# Nanobody variants at the Pro131–Ile132 loop of a family 38 glycosyl hydrolase domain

An isoleucine in a loop, with a proline before it and a glutamine after it, is the centre of this site. It belongs to a glycosyl hydrolase family 38 C-terminal domain-containing protein from Planctomycetia, and the binder is a nanobody (VHH). No measured affinities support anything below: the structures and the outcomes alike were computed.

Target sequence: MSELKHLEAIGPDATGLRTSMEWRNDRFAHVVDWIAGEQVFRLLESVEGTAEDFWPPSPALQDLSVEQRTQSRQVGVMVGMAGNSHWSMSMENDHLQRSLLFDVACRVADEEAGSLGTTYRSSVPVKIVDPIQKIAELSIAGRTCRIKIESTGRGELDDLEIDGNLIKITPTETPVSWPATVRWKYRLFG

Starting nanobody: QVQLVESGGGLVQAGGSLRLSCAASGSISSLIFMGWYRQAPGKERELVAAINLNKGKKYYADSVKGRFTISRDNAKNTVYLQMNSLKPEDTAVYYCAALDQVDGTLYWGQGTQVTVSS

Predicted complex (target, then binder):
Amino acid sequence: MSELKHLEAIGPDATGLRTSMEWRNDRFAHVVDWIAGEQVFRLLESVEGTAEDFWPPSPALQDLSVEQRTQSRQVGVMVGMAGNSHWSMSMENDHLQRSLLFDVACRVADEEAGSLGTTYRSSVPVKIVDPIQKIAELSIAGRTCRIKIESTGRGELDDLEIDGNLIKITPTETPVSWPATVRWKYRLFG
Amino acid sequence: QVQLVESGGGLVQAGGSLRLSCAASGSISSLIFMGWYRQAPGKERELVAAINLNKGKKYYADSVKGRFTISRDNAKNTVYLQMNSLKPEDTAVYYCAALDQVDGTLYWGQGTQVTVSS
Repeated sequence: MSELKHLEAIGPDATGLRTSMEWRNDRFAHVVDWIAGEQVFRLLESVEGTAEDFWPPSPALQDLSVEQRTQSRQVGVMVGMAGNSHWSMSMENDHLQRSLLFDVACRVADEEAGSLGTTYRSSVPVKIVDPIQKIAELSIAGRTCRIKIESTGRGELDDLEIDGNLIKITPTETPVSWPATVRWKYRLFG
Repeated sequence: QVQLVESGGGLVQAGGSLRLSCAASGSISSLIFMGWYRQAPGKERELVAAINLNKGKKYYADSVKGRFTISRDNAKNTVYLQMNSLKPEDTAVYYCAALDQVDGTLYWGQGTQVTVSS
């Protein structure tokens, strides 16, 4: 029983994005690569915690399933646990836009929750190019890829921070009752 | 509950200058960014300039760096876009935008037309 190892958003010109899931001790990490024909260029790698981190820097994802929605659309769904918190991430490709959508959620059990979010280490230069709409650009060999924060339907945008080569995506929602599910969404464009 | 009102658009010859204003009113105490976007016919809306209302850091699109300056007047809750050395490529509807840091709401103005003739 093999699981999906990657999800691609490749356009007609044979360029675009690939995300690949890599088992790292007790959980999946994921990487994002720029694809140009047969060439592969690393852009991002998720920064993972360990079994000792109840509030890891990226979702603790330990199971993976893939569903083909249409001929051109696939959805990968990953789930896992850290401490008493439950994490999920769905990934959906769009070949026409050369984009990958990440939709992340954490179910927090009580008000003593630690930090939530997703952290990437970039292998290329990255900068905020639109602080209002929360867009950053990644520069690779004369091309640009983008990260954009997407609305989760609450009318609010989550935080996007750049610290050196670290990219942190942090939900802005503050629960007032528990258990609560906190969500954040972002899209990568190739 | 936030209203943004732009003014200062119009017709100008290439090489000329215009100053856009955007006045914010309503529940404005938690706004963190204000800025300007523009949209030419058949093109996507693009960021022109933004300013962090707490720290004052300014952001500019590469196409306008050195020609446009964003500034603010705290007493009037107004941001300005000084546009110098205007080119026909700057022709667009210019929209004011503001971001609320508490709930993440993004507000837009109605837009003001800027037309640069050659």

Residues are numbered sequentially along each chain. The isoleucine is target Ile132. In the starting model, binder Phe33 (CDR1), Ala50 (CDR2), and Leu99 and Leu106 (both CDR3) packed against it. Phe33, Ala50 and Tyr59 (CDR2) also touched target Pro131. Framework Tyr37 hydrogen-bonded to target Asp130, which Leu47 packed against. Further along CDR3, the backbones of Gly104 and Thr105 paired with those of target Leu157 and Gly155.

Each variant below was compared with the baseline, meaning the best design so far.

## L99F and D103T

This CDR3 pair was predicted to be tolerated, with no real change from the baseline, which stayed as it was. Leu99 had packed on target Ile132; Phe99 kept that contact and added Lys134 and Leu157. Residue 103 touched the target only lightly, shifting from Gly155 and Glu156 to Glu156 and Thr172. The wider reach of the phenylalanine brought no modelled advantage.

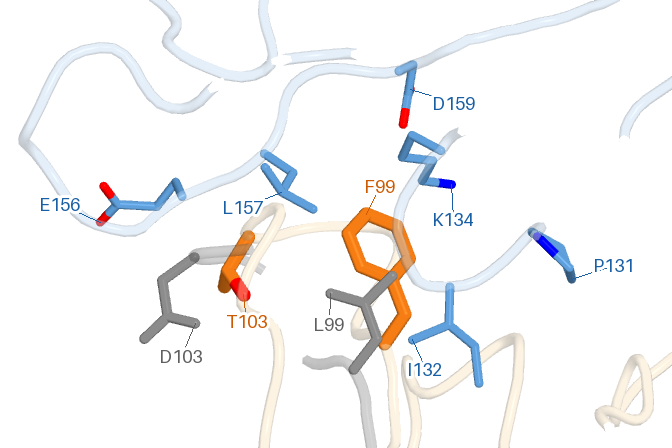
Close-up of L99F and D103T near target Pro131, Ile132, Lys134, Glu156, Leu157 and Asp159, with old side chains gray, new ones orange and target residues blue. Only one of the repeated predictions is pictured each time, with dashes for its possible hydrogen bonds; only those that persist from model to model count as bonds in the text.

## Y59D and T105V

Together these mutations were predicted to be severely damaging, and the baseline was kept. Tyr59 had packed on target Pro131, while Thr105 had paired backbone to backbone with Gly155. The variant's model was too uncertain to read new contacts. Aspartate is small and charged, so it probably suited the proline poorly, but the share owed to T105V is unknown.

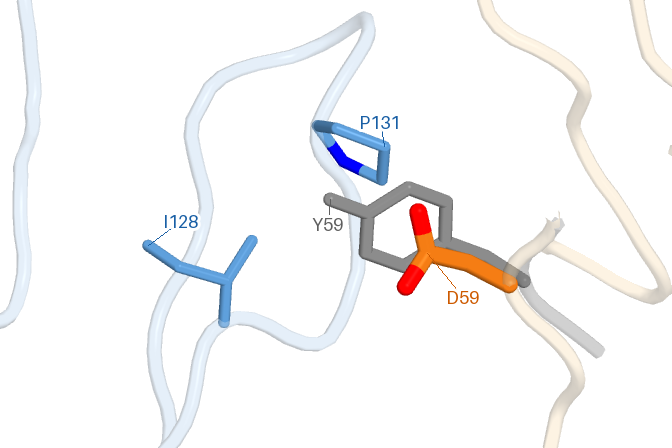
Close-up of Y59D beside target Ile128 and Pro131.

## A97Y and G104Q

This variant came out far behind in the prediction and was not carried forward. Ala97 had only grazed target Ile132, and Gly104 had shared a backbone hydrogen bond with Leu157. No reliable placement was available for the new side chains, so the contacts cannot say which mutation did the harm.

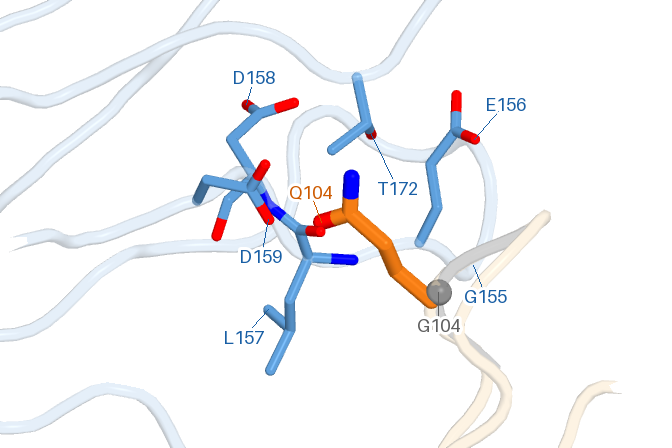
Close-up of G104Q, laid onto the earlier design's pose, near target Gly155, Glu156, Leu157, Asp158, Asp159 and Thr172.

## A50Y and Y59I

The modelled interaction became much weaker with these two CDR2 mutations, so the baseline stood. Ala50 had sat against target Pro131 and Ile132, and Tyr59 against Pro131. The new arrangement could not be read with confidence. One inference is that tyrosine was too large for a place filled by alanine; losing the ring at 59 may also have mattered.

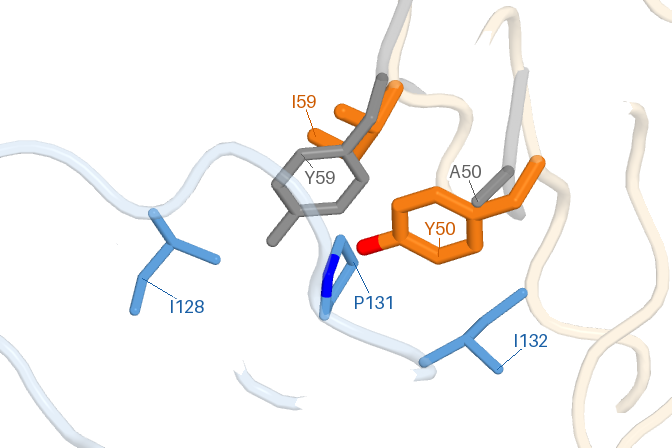
Close-up of A50Y and Y59I near target Ile128, Pro131 and Ile132.

## F33V and G104D

Swapping Phe33 for valine and Gly104 for aspartate was predicted to be severely harmful, and neither mutation was kept. Phe33 had covered target Pro131 and Ile132, and Gly104 had paired with the backbone of Leu157. The resulting pose was unclear. Valine offers less surface than phenylalanine, and aspartate put a negative charge near target Glu156; either could have contributed.

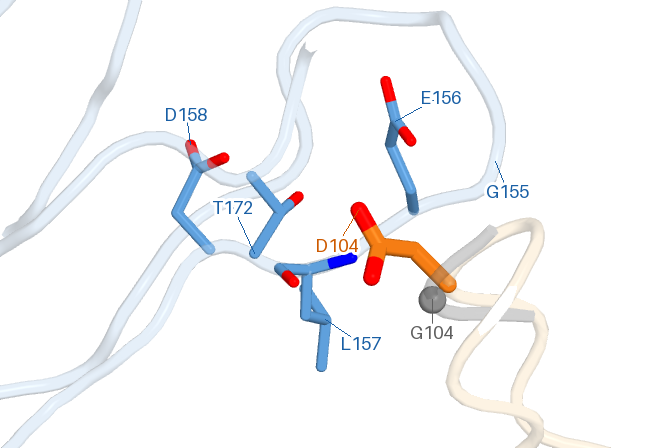
Close-up of G104D, laid onto the earlier design's pose, near target Gly155, Glu156, Leu157, Asp158 and Thr172.

## F33N and Y59F

This pair was predicted to be harmless, roughly level with the baseline, which did not change. Asn33 still packed on target Ile132 but lost Pro131. Phe59 kept Pro131 and added Ile128 and Val129. Elsewhere, Tyr37 gained a hydrogen bond to Gln133, Glu44 a salt bridge with Arg146, and Leu47 a contact with Pro131, while Leu106 left Ile132. The gains may have offset the losses. At position 59, an aromatic ring without its hydroxyl was at least compatible with a level result.

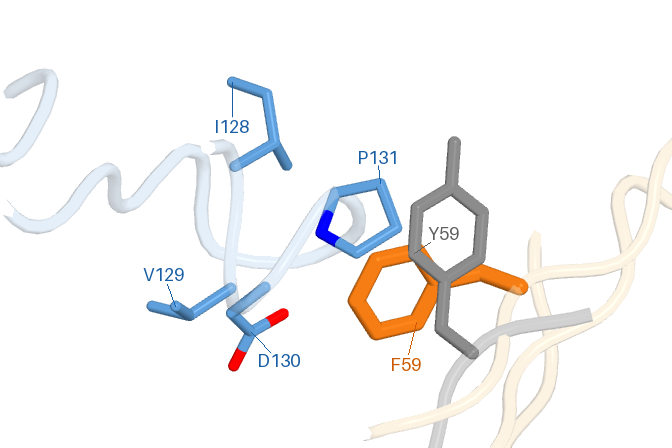
Close-up of Y59F near target Ile128, Val129, Asp130 and Pro131.

## G35Y and G104I

The prediction put this variant far behind, and the baseline was retained. Gly35, in CDR1, had only brushed target Ile132; Gly104 had made its backbone hydrogen bond to Leu157. Both mutations replaced a glycine with a bulky side chain, which may have disturbed the fit, but the model gave no dependable contacts to test that.

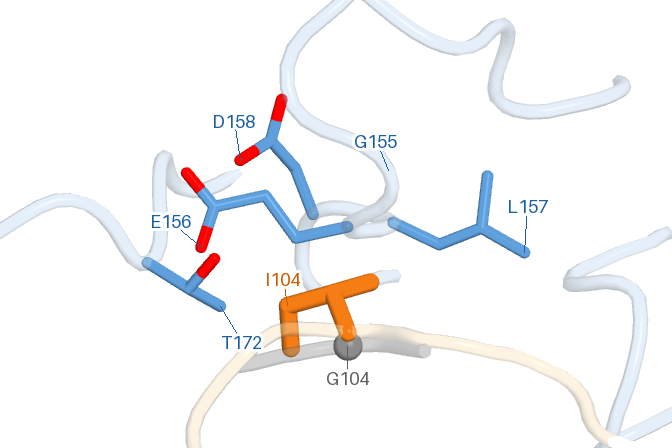
Close-up of G104I, laid onto the earlier design's pose, near target Gly155, Glu156, Leu157, Asp158 and Thr172.

## I32N and F33W

These neighbouring CDR1 mutations were predicted to be advantageous, and both were carried forward into a new baseline. Residue 32 had no steady target contact before or after. Trp33 packed on the same pair as Phe33 had, target Pro131 and Ile132, and its larger aromatic surface plausibly helped. Around it, Tyr37 gained a hydrogen bond to Gln133, Leu47 reached Pro131, and the Tyr59 side chain bonded to the backbone of Val129. Leu106 gave up Ile132. With no variant separating the two mutations, the credit stays shared.

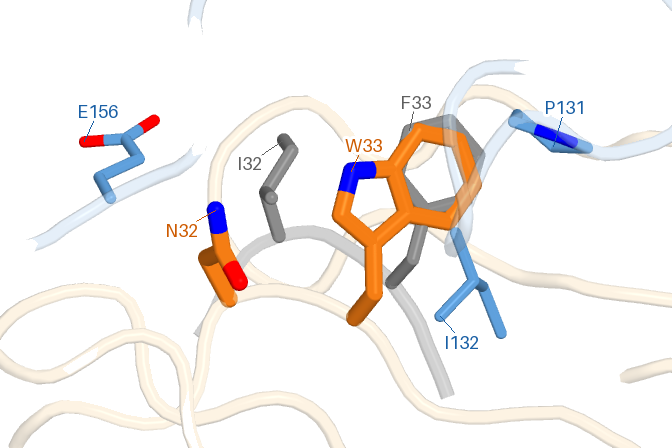
Close-up of I32N and F33W near target Pro131, Ile132 and Glu156.

## D103Q and L106K

Against the new baseline, this CDR3 pair was predicted to be strongly damaging and was dropped. Leu106 had packed on target Gln133; Lys106 hydrogen-bonded to it instead. Gln103 made only a light contact with Ser151, in place of Gly155. The whole pose shifted: Trp33 lost Pro131, Tyr59 lost its bond to Val129, and Glu44 came near the like-charged Glu137. Asn52 gained a hydrogen bond to Glu156, but the new polar contacts evidently did not compensate in the model.

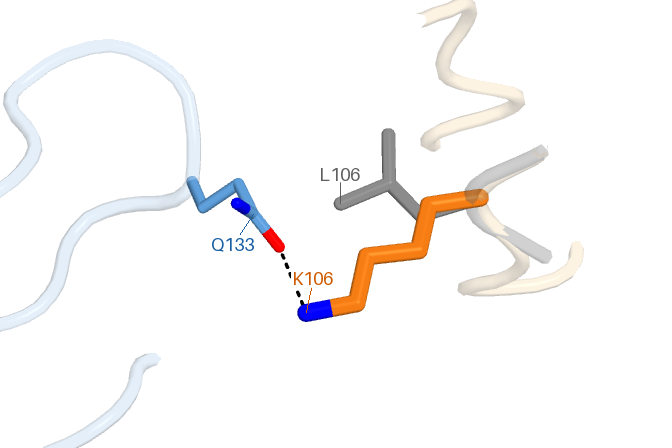
Close-up of L106K near target Gln133, with the old binder laid onto the new pose.

## N32H and L106R

The modelled interaction weakened greatly here, and the baseline remained in place. Asn32 had made no steady contact, whereas Leu106 had packed on target Gln133. The variant's own contacts could not be read reliably. Arginine is longer than leucine and charged, a likely poor match for a position that had been making a nonpolar contact, although N32H was not tested apart from it.

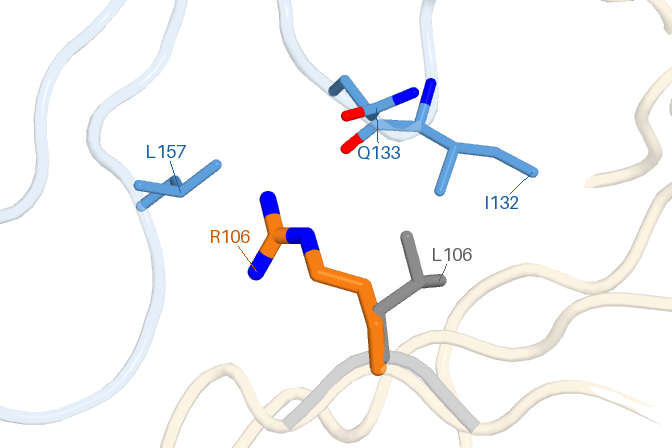
Close-up of L106R, laid onto the earlier design's pose, near target Ile132, Gln133 and Leu157.

## S29F and D103T

This variant was predicted to be tolerated, about equal to the baseline, and the baseline was left alone. Residue 29, in CDR1, had no steady target contact as serine or as phenylalanine. Residue 103 touched target Gly155 lightly as aspartate, and Gly155 and Glu156 as threonine. With so little contact at either position, a small effect is unsurprising.

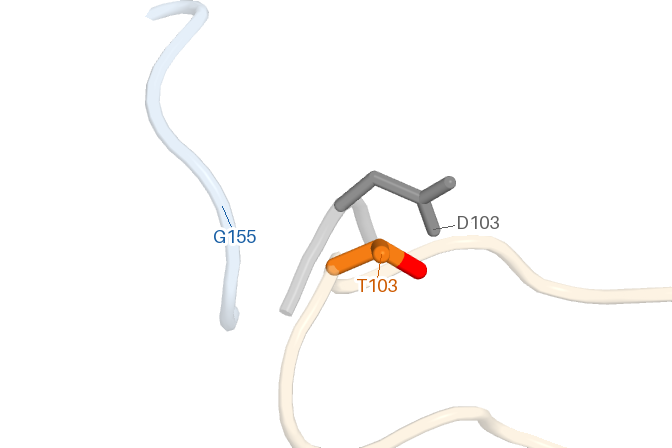
Close-up of D103T beside target Gly155.

## Y59N and L99D

The pair came out behind in the prediction, though not as far as many others, and was not adopted. Tyr59 had bonded to the backbone of target Val129 and packed on Val129 and Pro131; Asn59 kept only Pro131. Asp99 exchanged packing on Ile132 for a salt bridge with Lys134. Tyr37 and Leu106 gained Ile132, and Gly104 regained its backbone bond to Leu157, but Tyr37 lost Gln133, Leu47 lost Pro131, and Asp62 lost its salt bridge with Lys127. The smaller, ringless asparagine probably covered less of the site.

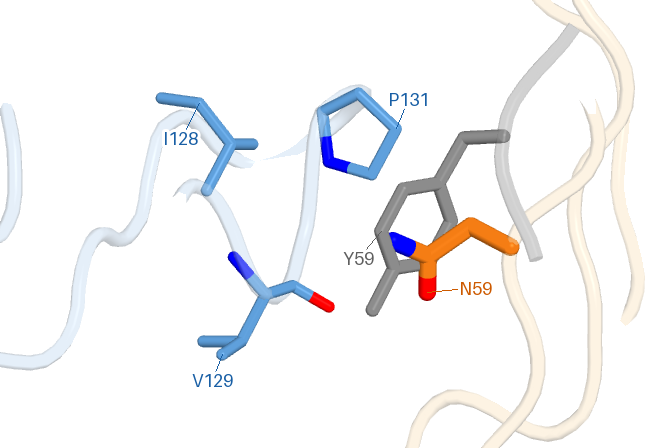
Close-up of Y59N near target Ile128, Val129 and Pro131.

## A50G and Y59R

Predicted to be severely harmful, these CDR2 mutations left the baseline unchanged. Ala50 had packed on target Ile132, and Tyr59 had held Val129 and Pro131. No trustworthy pose emerged. Glycine removed the small methyl group at 50, and arginine replaced the ring at 59 with a flexible charged chain; their effects cannot be separated.

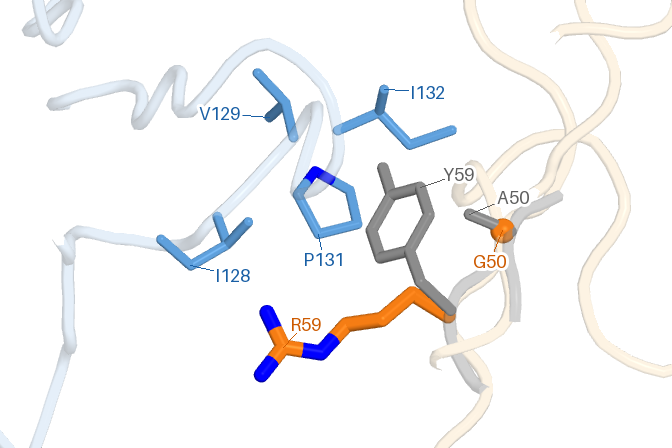
Close-up of A50G and Y59R, laid onto the earlier design's pose, near target Ile128, Val129, Pro131 and Ile132.

## Q101K and G104N

This CDR3 pair was predicted to be helpful, and both mutations entered the next baseline. Gln101 had paired with the backbone of target Glu156 and packed on that residue; Lys101 kept only the packing. Gly104 had merely grazed Gly155 and Glu156. The Asn104 side chain hydrogen-bonded to Ser151 and to the backbone of Gly155 and Leu157, and also packed on Leu157. Those new polar contacts are a plausible source of the gain, but Q101K was never tested alone.

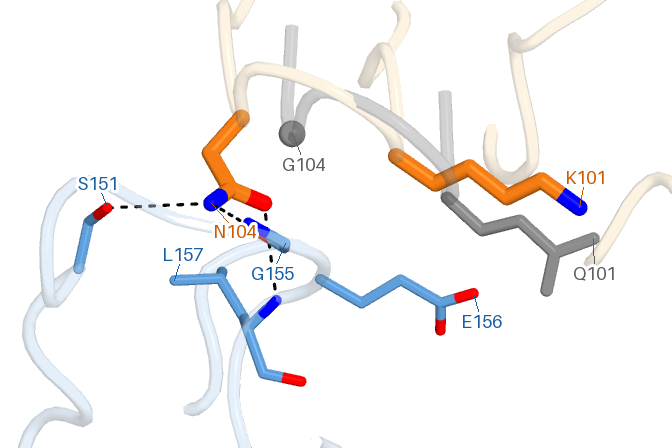
Close-up of Q101K and G104N near target Ser151, Gly155, Glu156 and Leu157.

## K101N and N104D

Relative to the updated baseline, the prediction was far worse, and neither mutation was kept. Asn101 touched target Glu156 only lightly, where Lys101 had packed on it. Asp104 kept its bond to the Leu157 backbone and packed on Gly155, Glu156 and Leu157, but lost the hydrogen bonds to Ser151 and to Gly155. Leu47 also left Pro131. Replacing a positive residue and adding a negative one near Glu156 probably made the local charge less favourable.

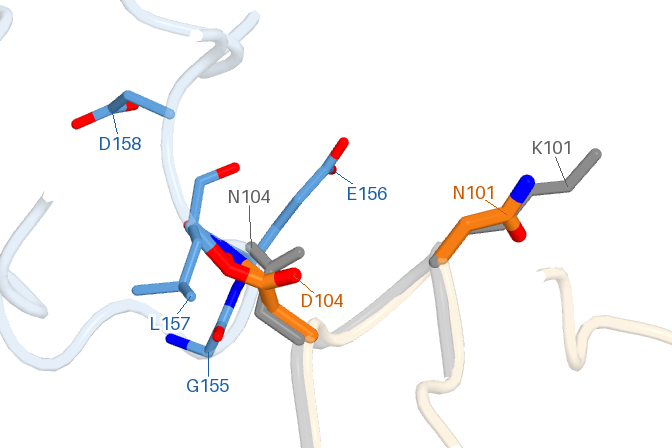
Close-up of K101N and N104D near target Gly155, Glu156, Leu157 and Asp158, with the old binder laid onto the new pose.

## M34S and Y59L

The variant was predicted to be strongly damaging, so the baseline held. Residue 34, in CDR1, grazed target Ile132 both before and after. Leu59 still packed on Pro131 but lost Val129 entirely, having neither the ring nor the hydroxyl of tyrosine. The pose shifted, costing Tyr37 its bond to Gln133, Glu44 its salt bridge with Arg146, and Leu47 its contact with Pro131. Asn104 gained bonds to Leu157 and Asp159 that did not make up the difference.

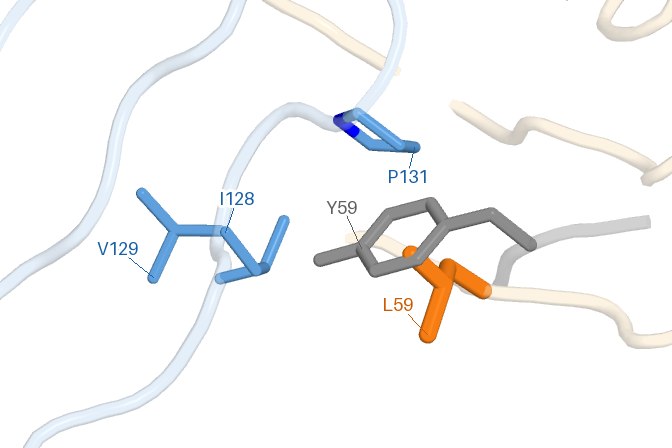
Close-up of Y59L near target Ile128, Val129 and Pro131.

## G35H and A50L

This combination fell far behind in the prediction and was rejected. Gly35 had lightly touched target Ile132, and Ala50 had packed on it. The new contacts could not be resolved. Both side chains grew, so crowding beside Ile132 is a reasonable inference, though not one the model shows directly.

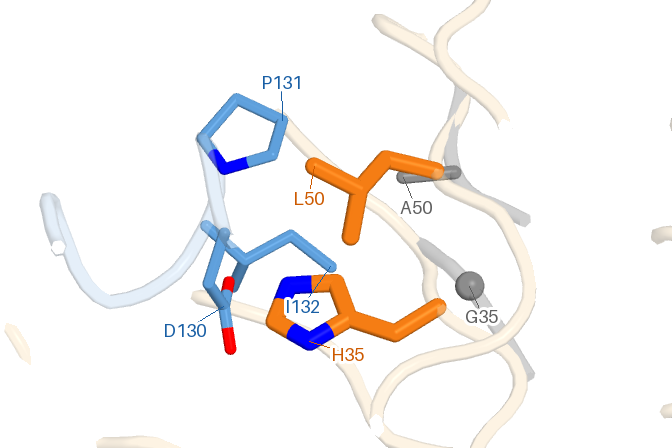
Close-up of G35H and A50L, laid onto the earlier design's pose, near target Asp130, Pro131 and Ile132.

## W33F and L106Y

The modelled interaction became much weaker, and the baseline was kept. Phe33 still packed on target Pro131 and Ile132, but with a smaller ring system than tryptophan. Tyr106 moved from Gln133 to Leu157. Ala50 gained Pro131, while Tyr37 lost Gln133, Glu44 lost Arg146, and Leu47 lost Pro131. Which mutation set off those losses is unresolved.

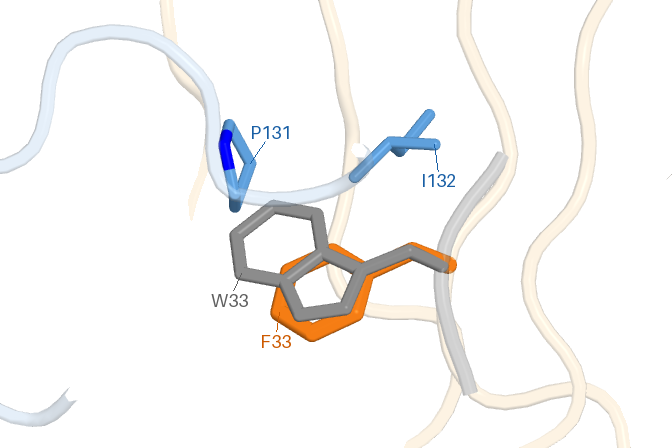
Close-up of W33F near target Pro131 and Ile132, with the old binder laid onto the new pose.

## The overall best design

The best design combined I32N, F33W, Q101K and G104N. It was predicted to be far better than the start, with moderate confidence in its modelled interface.

Final nanobody: QVQLVESGGGLVQAGGSLRLSCAASGSISSLNWMGWYRQAPGKERELVAAINLNKGKKYYADSVKGRFTISRDNAKNTVYLQMNSLKPEDTAVYYCAALDKVDNTLYWGQGTQVTVSS

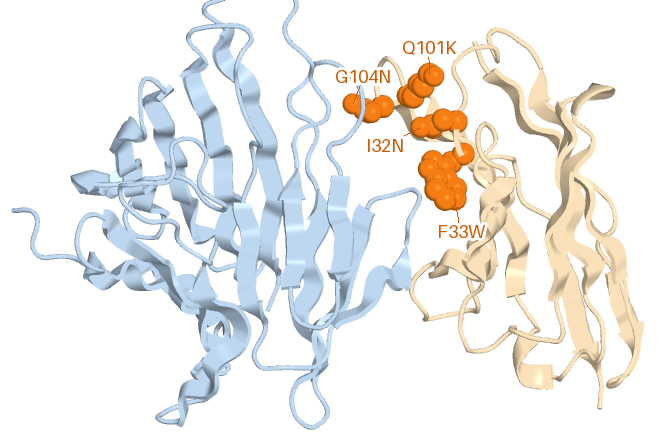
The whole final complex, with the target pale blue, the binder pale orange and the side chains that differ from the start shown as orange spheres.

## What this target wants from a binder

The predictions favor a broad aromatic residue at 33 against target Pro131 and Ile132. Tryptophan was part of a gain, and variants with valine, or with phenylalanine restored, fell far behind; asparagine was tolerated alongside Y59F. At 59 they favor tyrosine, whose ring and hydroxyl both met the target. Phenylalanine appeared in a level variant, while aspartate, isoleucine, asparagine, arginine and leucine all appeared in losing ones.

Ala50 is best left small but not reduced to glycine, and Gly35 is best left alone. Leu106 should stay nonpolar: lysine, arginine and tyrosine all came with large predicted losses. At 99, leucine or phenylalanine looks safer than aspartate.

Near target Glu156, lysine at 101 and asparagine at 104 are the favored pair, and acidic residues at 104 are best avoided. Glutamine and isoleucine at 104 also sat in failed variants. Position 103 accepted threonine twice.

Tyr37, Glu44, Leu47 and Asp62 carried contacts to Asp130, Gln133, Arg146, Pro131 and Lys127 but were never mutated, so keeping them is a cautious choice rather than a tested one. Nearly all these lessons come from paired mutations, and single-mutation variants would be needed to separate them.